Biochemist: The target is the microcin J25-processing protein McjB C-terminal domain-containing protein from Streptomycetaceae.

Its sequence: MSFPIVLPPAVHLRPRQFVLARSAGTLATRISASTPRLESALRRCLRGARRPSTVAEAEHAVLAVCTAHLRLGGTRACLPRSVAALLYCRAHGHAPALVLGIKPGTAQVHAWLEAEGRPAGEPSDPTRAYTPIVRYSPQENPKS

The starting antibody Fv, numbered sequentially along each chain: VH: EVQLLESGGDLIQPGGSLRLSCAASGVTLGDYDVSWVRQAPGKGLEWVSIINTTGLTLYADSVKGRFTISRDNSKNTLYLQMHSLRAEDTAVYYCARDDYVTGDQVWGKGTTVTVSS VL: DIVMTQSPSFLSASVGDRVTITCRASQGTFYDYAWYQQKPGKAPKLLIQAVTKRQSGVPSRFSGSGSGTEFTLTISSLQPEDFATYYCQQEGLESDTFGQGTKVEIK

Modelled complex:
Amino acid sequence: MSFPIVLPPAVHLRPRQFVLARSAGTLATRISASTPRLESALRRCLRGARRPSTVAEAEHAVLAVCTAHLRLGGTRACLPRSVAALLYCRAHGHAPALVLGIKPGTAQVHAWLEAEGRPAGEPSDPTRAYTPIVRYSPQENPKS
Amino acid sequence: EVQLLESGGDLIQPGGSLRLSCAASGVTLGDYDVSWVRQAPGKGLEWVSIINTTGLTLYADSVKGRFTISRDNSKNTLYLQMHSLRAEDTAVYYCARDDYVTGDQVWGKGTTVTVSS
Amino acid sequence: DIVMTQSPSFLSASVGDRVTITCRASQGTFYDYAWYQQKPGKAPKLLIQAVTKRQSGVPSRFSGSGSGTEFTLTISSLQPEDFATYYCQQEGLESDTFGQGTKVEIK
Repeated sequence: MSFPIVLPPAVHLRPRQFVLARSAGTLATRISASTPRLESALRRCLRGARRPSTVAEAEHAVLAVCTAHLRLGGTRACLPRSVAALLYCRAHGHAPALVLGIKPGTAQVHAWLEAEGRPAGEPSDPTRAYTPIVRYSPQENPKS
Repeated sequence: EVQLLESGGDLIQPGGSLRLSCAASGVTLGDYDVSWVRQAPGKGLEWVSIINTTGLTLYADSVKGRFTISRDNSKNTLYLQMHSLRAEDTAVYYCARDDYVTGDQVWGKGTTVTVSS
Repeated sequence: DIVMTQSPSFLSASVGDRVTITCRASQGTFYDYAWYQQKPGKAPKLLIQAVTKRQSGVPSRFSGSGSGTEFTLTISSLQPEDFATYYCQQEGLESDTFGQGTKVEIK
């Protein structure tokens, strides 16, 4: 499949992956605009996952949602991007953790995903600049 | 090493029913999209059905209403329940799993279904 | 209802020849394309996904190209182990459809 695009996609998406990533991005944008809605949605998504995501799964999810929604790749989109990628992972039956952190001595906040005990889908380790303050984690018990 | 092993193929009369199994080892089958693909003797490949990681299913038009794909995660096994079998359903049936992240595929060796009077 | 038509249905070529197999889809928006190799008595093997993306372990002599409704598999220098039947596949939202196949014989 080829898409009419202004920029090359960061990752190739198969048809079903594109539709899913696009839908996840749209929903994430709506959810991220409301704190009570965001927290409720995150807890439902994490509770429903059969297992935690791997790093590869979380990284693919970030690339997928940024490919299907170009604005999610922007520096100001960290929260809706992380929520979209979490929703994309959840639609595949797994979930990463979502972390909010604050840069010490500032009011600057960053959101990112973690899998297998480390940040995933970030250009560099966000914990070098941000101290985690909120963590939404999936259950560690895999389903057989 | 990831392996898929199909079973349950048999000789059956038209109108009969049969259930195929695909047992997986070396992988948790529920983490992948898993498909049935068939090949009639001397003919090409024909996609039959797919079940995704959340249990959503799709079918080829030729089998809709007659075949049901399912997965039992506790047994790590994919099934194809076939009803109202016809002569044109005669084929080798393969299962295949697709890693949606990497694009890697694993195929079984197939099981043969023969529908004849 | 997608129809995938491969051409040629059959070809014979010598070791070292360049071989091109063409697949045409009856409808061509919002689909993805793959190429498979199948040797007698064996399960199919995925060679190319996403029109051009060679799978791990597939020799570089295999390449894919195309757009719209027409897609090609090229084998740049045919080797004896490339004797097989080749299938294109169109992946859509609700179906996966194979072409009828191209049998490649090596002289």

Structural biologist: Every structure and binding effect here is predicted from modelled interfaces, not measured.

Biochemist: Light chain (LC) L93, in CDR-L3, rests against target P15, R16 and V19, and its backbone hydrogen-bonds to R16. What does L93A do to the interaction?

Structural biologist: It is predicted to loosen it greatly, leaving no reliable pose. Alanine is probably too short to cover the nonpolar patch formed by P15 and V19.

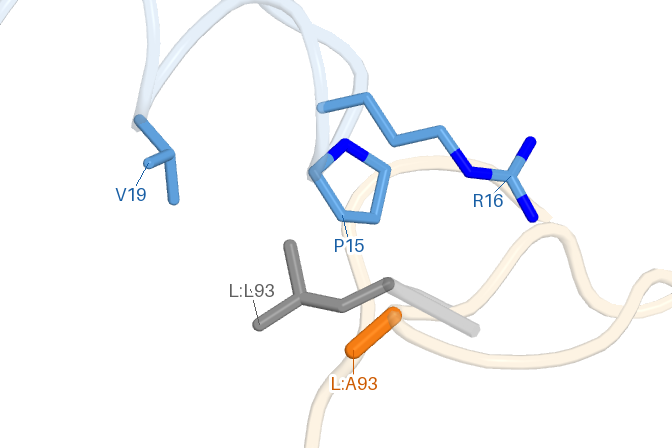
LC L93A laid onto the earlier pose beside target P15, R16 and V19, with the old side chain gray, the new one orange and target residues blue. Throughout, dashed lines are the polar contacts of just the one model drawn; only those that persist from model to model count as bonds in the text.

Biochemist: LC Y31, in CDR-L1, only grazes target P15. Does Y31W sacrifice binding strength?

Structural biologist: Yes, predicted strength falls sharply, and the binder finds no convincing placement. So faint a contact doesn't explain that, though the larger ring may disturb the loop.

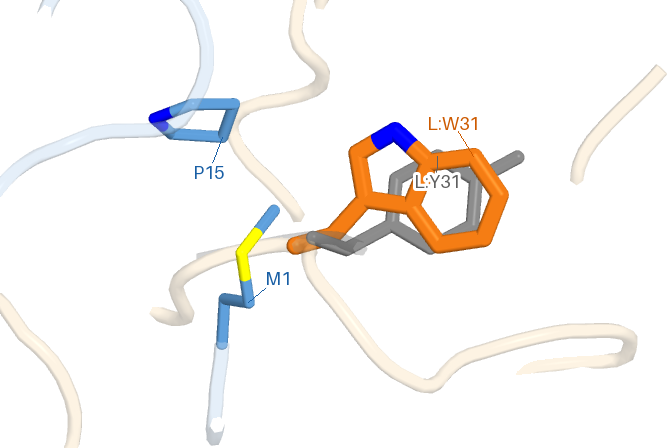
LC Y31W laid onto the earlier pose, with target M1 and P15.

Biochemist: Does the LC Y31F mutant retain less affinity than the template, our best design so far?

Structural biologist: Yes, far less is predicted, again without a dependable pose. Phenylalanine removes only the hydroxyl, which tryptophan also lacks, so that group may matter in a way the target contacts don't reveal.

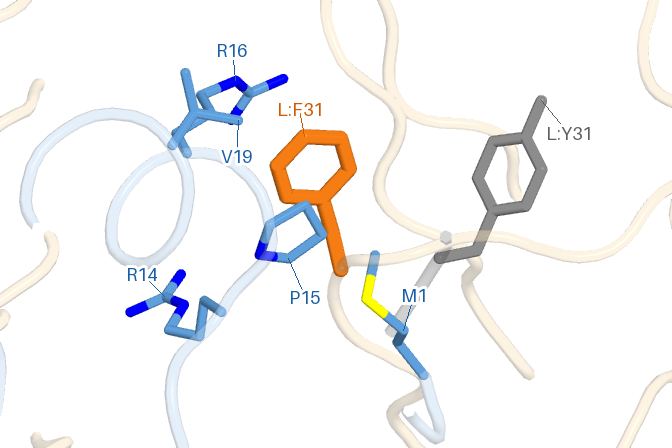
LC Y31F laid onto the earlier pose, near target R14, P15, R16 and V19.

Biochemist: Heavy chain (HC) T54, in CDR-H2, lies against target A91 and H92. Does T54K strengthen or weaken the complex?

Structural biologist: It weakens the modelled complex severely, and no clear pose emerges. A long, positive lysine probably fits poorly where compact threonine meets this helix, especially on an arginine-rich target.

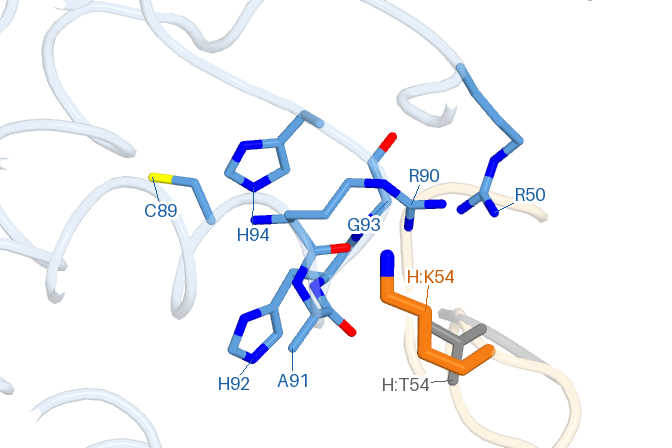
HC T54K laid onto the earlier pose, near target R50, R90, A91 and H92.

Biochemist: HC D98, in CDR-H3, forms a salt bridge with target R14. Does D98A weaken the interaction?

Structural biologist: Yes, the predicted loss is large, and the placement becomes uncertain. Alanine cannot pair with arginine, so this template likely depends on that negative charge beside R14.

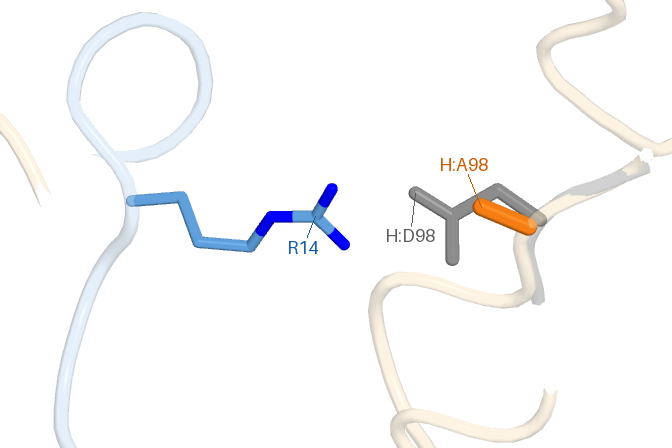
HC D98A laid onto the earlier pose, with target R14.

Biochemist: LC G92, in CDR-L3, hydrogen-bonds through its backbone to target R16. Tell me what G92Y does to the interaction.

Structural biologist: It loosens it drastically in the prediction, with no trustworthy pose. A bulky ring may crowd the loop and keep its backbone from reaching R16.

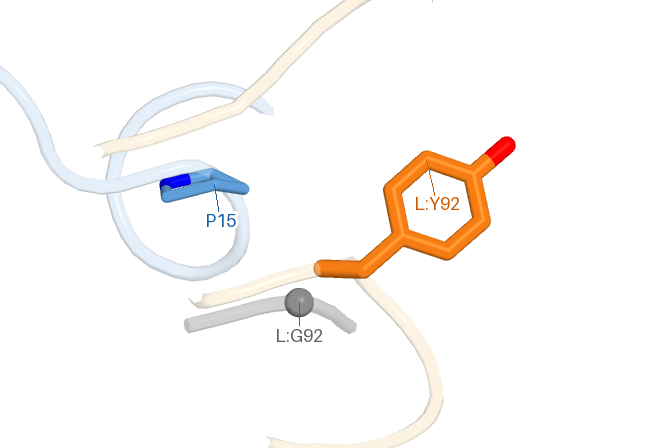
LC G92Y with target P15.

Biochemist: HC Y100, in CDR-H3, nestles against target H60 and H92, hydrogen-bonds to H94 and makes a backbone hydrogen bond to Q17. Does Y100F sacrifice binding strength?

Structural biologist: Yes, a great deal of predicted strength. The ring touches Q17, H60 and H92, but both hydrogen bonds disappear and the pose shifts. HC T54 also loses target A91, and HC V101 loses target E57. The hydroxyl's bond to H94 probably holds this region in register.

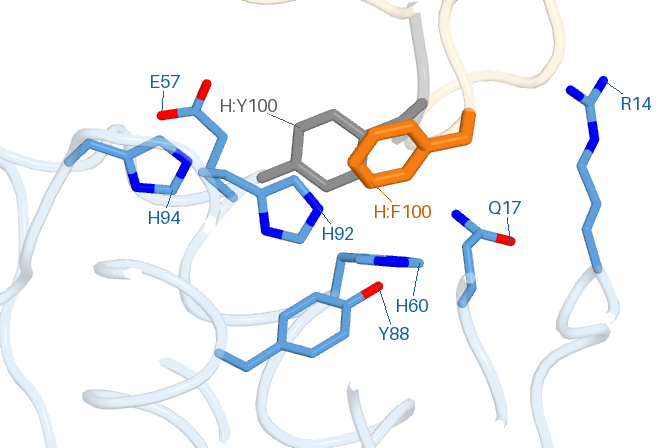
HC Y100F among target Q17, E57, H60, H92 and H94.

Biochemist: LC D32, in CDR-L1, touches target H12 and P15 and hydrogen-bonds to H12. Does D32S leave less affinity than the template, still our starting design?

Structural biologist: No, it is predicted to hold more, so this mutant becomes the template. Serine keeps the P15 contact and gives up H12. Lost contacts don't explain a gain, but a small neutral group may be cheaper to bury beside proline than a carboxylate.

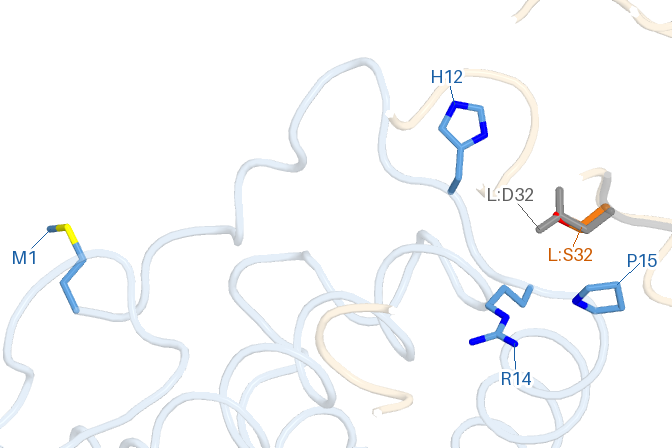
LC D32S with target H12, R14 and P15.

Biochemist: HC N52, in CDR-H2, has no lasting contact with the target. Does N52E strengthen or weaken the complex?

Structural biologist: It strengthens the modelled complex and joins LC D32S in the template. Glutamate forms salt bridges with target R14 and R16 and lies against R16, so its reach and charge likely suit this arginine pair. The surroundings adjust: HC D33 replaces HC D98 as a salt-bridge partner of R14, LC Q49 leaves R14, and LC S32 leaves target P15.

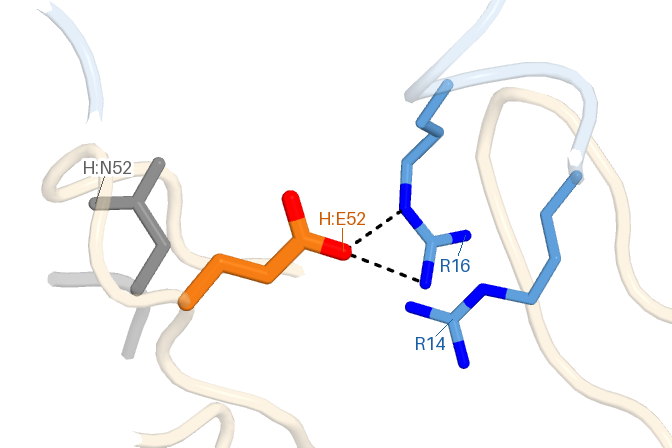
HC N52E with target R14 and R16.

Biochemist: Back at LC G92, with its backbone bond to target R16, does G92S weaken the interaction?

Structural biologist: No, the predicted interaction is essentially unaffected, and the template keeps glycine. The backbone bond survives, and LC L93 regains contact with R16. A small side chain apparently fits where tyrosine doesn't, although the two substitutions sit on different templates.

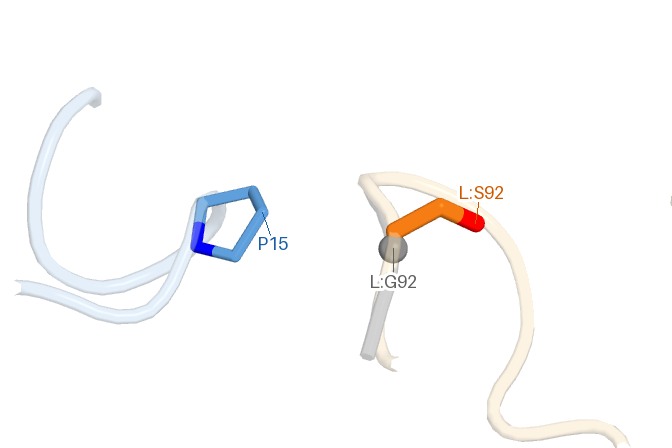
LC G92S with target P15.

Biochemist: HC G103, in CDR-H3, makes no consistent target contact. What does G103N do to the interaction?

Structural biologist: Nothing notable; the computed interaction holds, and the template stays. Asparagine doesn't engage the target either. HC D98 recovers its salt bridge with target R14 without evident benefit, perhaps because R14 already has acidic partners.

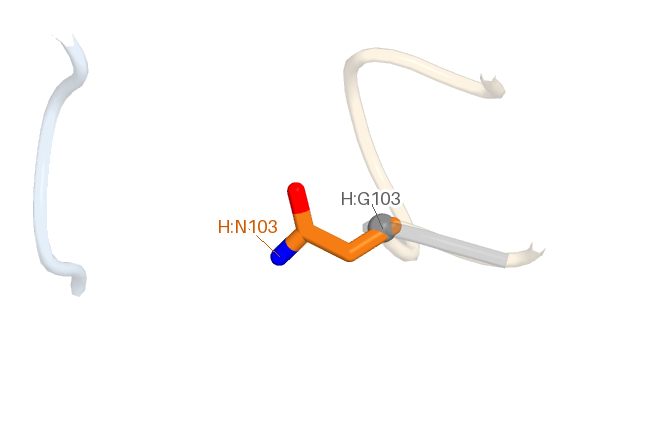
HC G103N, with no target residue near enough to draw.

Biochemist: LC S95, in CDR-L3, just brushes target R16. Does S95L sacrifice binding strength?

Structural biologist: Yes, predicted strength drops, so serine stays. Leucine finds no stable contact, and the pose moves. HC D33, E52 and T53 gain contacts with target R14, Q17 and H60, respectively, but HC D31 loses its salt bridges to target R50 and R51, and HC E52 stops resting against R16. The larger, nonpolar residue may reshape the loop and tilt the binder.

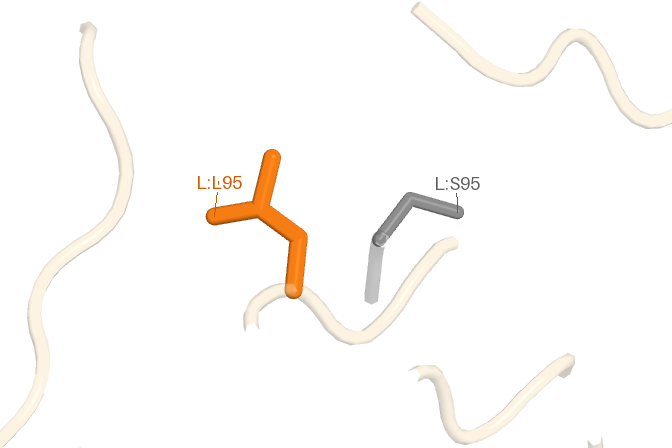
LC S95L, with no target residue near enough to draw.

Biochemist: HC G30, in CDR-H1, scarcely reaches target R50 in this template. Does the G30S mutant retain less affinity?

Structural biologist: No, it is expected to retain about the same, and it isn't carried forward. Serine's contact with R50 is equally marginal, which may be why little changes, although HC T53 loses touch with target H92.

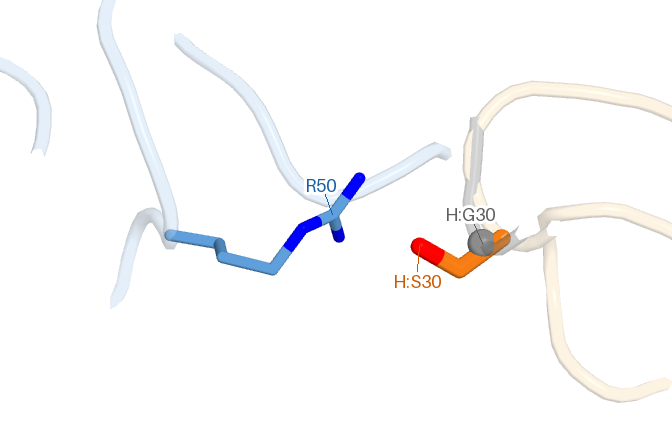
HC G30S with target R50.

Biochemist: HC I50, in CDR-H2, lightly touches target R16. Does I50W strengthen or weaken the complex?

Structural biologist: It greatly weakens the predicted complex, so isoleucine stays. Tryptophan presses against target R14 and R16, and LC L93 gains contact with R16, while HC E52 no longer lies against it. The ring probably intrudes on the arginines' acidic surroundings, costing more than the added contact provides.

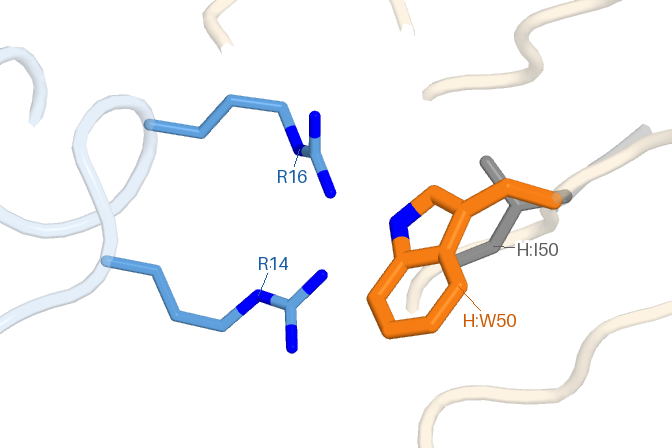
HC I50W with target R14 and R16.

Biochemist: HC Y100 still sits against target H60 and H92, with hydrogen bonds to Q17 and H94. Does Y100N weaken the interaction?

Structural biologist: Yes, severely, by prediction. The pose shifts, and asparagine instead touches target H12 and hydrogen-bonds to its backbone. New contacts form with target R14 and Q17, but HC D31 loses its salt bridges to target R50 and R51, as does HC D33 with R14. Together with Y100F, this suggests the histidine cluster needs both ring and hydroxyl.

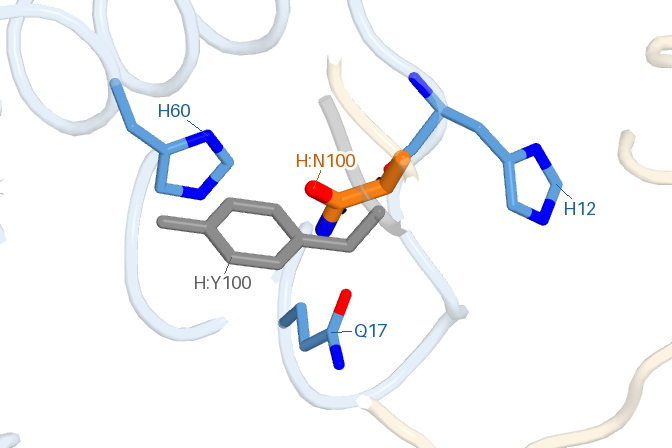
HC Y100N with target H12, Q17 and H60, the old binder laid onto the new pose.

Biochemist: Which design is best overall?

Structural biologist: The one carrying LC D32S and HC N52E. It is predicted to bind far better than the start, with a confidently modelled interface.

Its sequence: VH: EVQLLESGGDLIQPGGSLRLSCAASGVTLGDYDVSWVRQAPGKGLEWVSIIETTGLTLYADSVKGRFTISRDNSKNTLYLQMHSLRAEDTAVYYCARDDYVTGDQVWGKGTTVTVSS VL: DIVMTQSPSFLSASVGDRVTITCRASQGTFYSYAWYQQKPGKAPKLLIQAVTKRQSGVPSRFSGSGSGTEFTLTISSLQPEDFATYYCQQEGLESDTFGQGTKVEIK

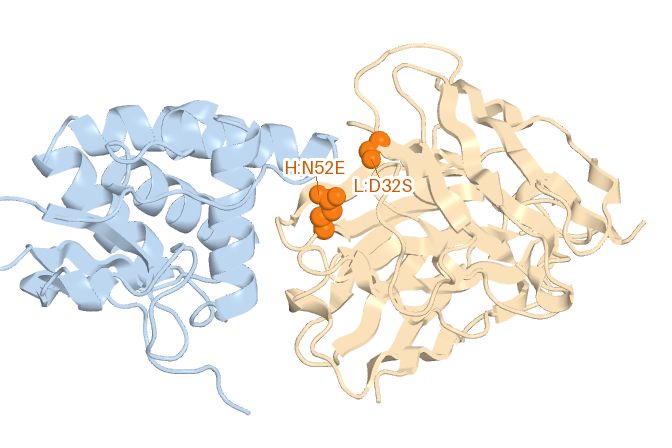
The whole final complex, target pale blue and binder pale orange, with the side chains from LC D32S and HC N52E as orange spheres.

Biochemist: What does this target want from a binder?

Structural biologist: The predictions favor acidic side chains facing its arginines: HC E52 between target R14 and R16, HC D33 at R14, LC D96 at R16, and HC D31 at target R50 and R51. They favor tyrosine at HC 100 among target H60, H92 and H94, with compact HC T53, T54 and V101 against the neighbouring helices. Around target P15, they favor nonpolar cover from LC L93 and F30, and serine over aspartate at LC 32. Some of these roles rest on modelled contacts alone, with no substitution to test them.

They disfavor bulk at HC 50, LC 92 and LC 95, lysine at HC 54, and trimming LC L93 or, at least in the starting design, HC D98. They also favor keeping LC Y31, even though it hardly meets the target.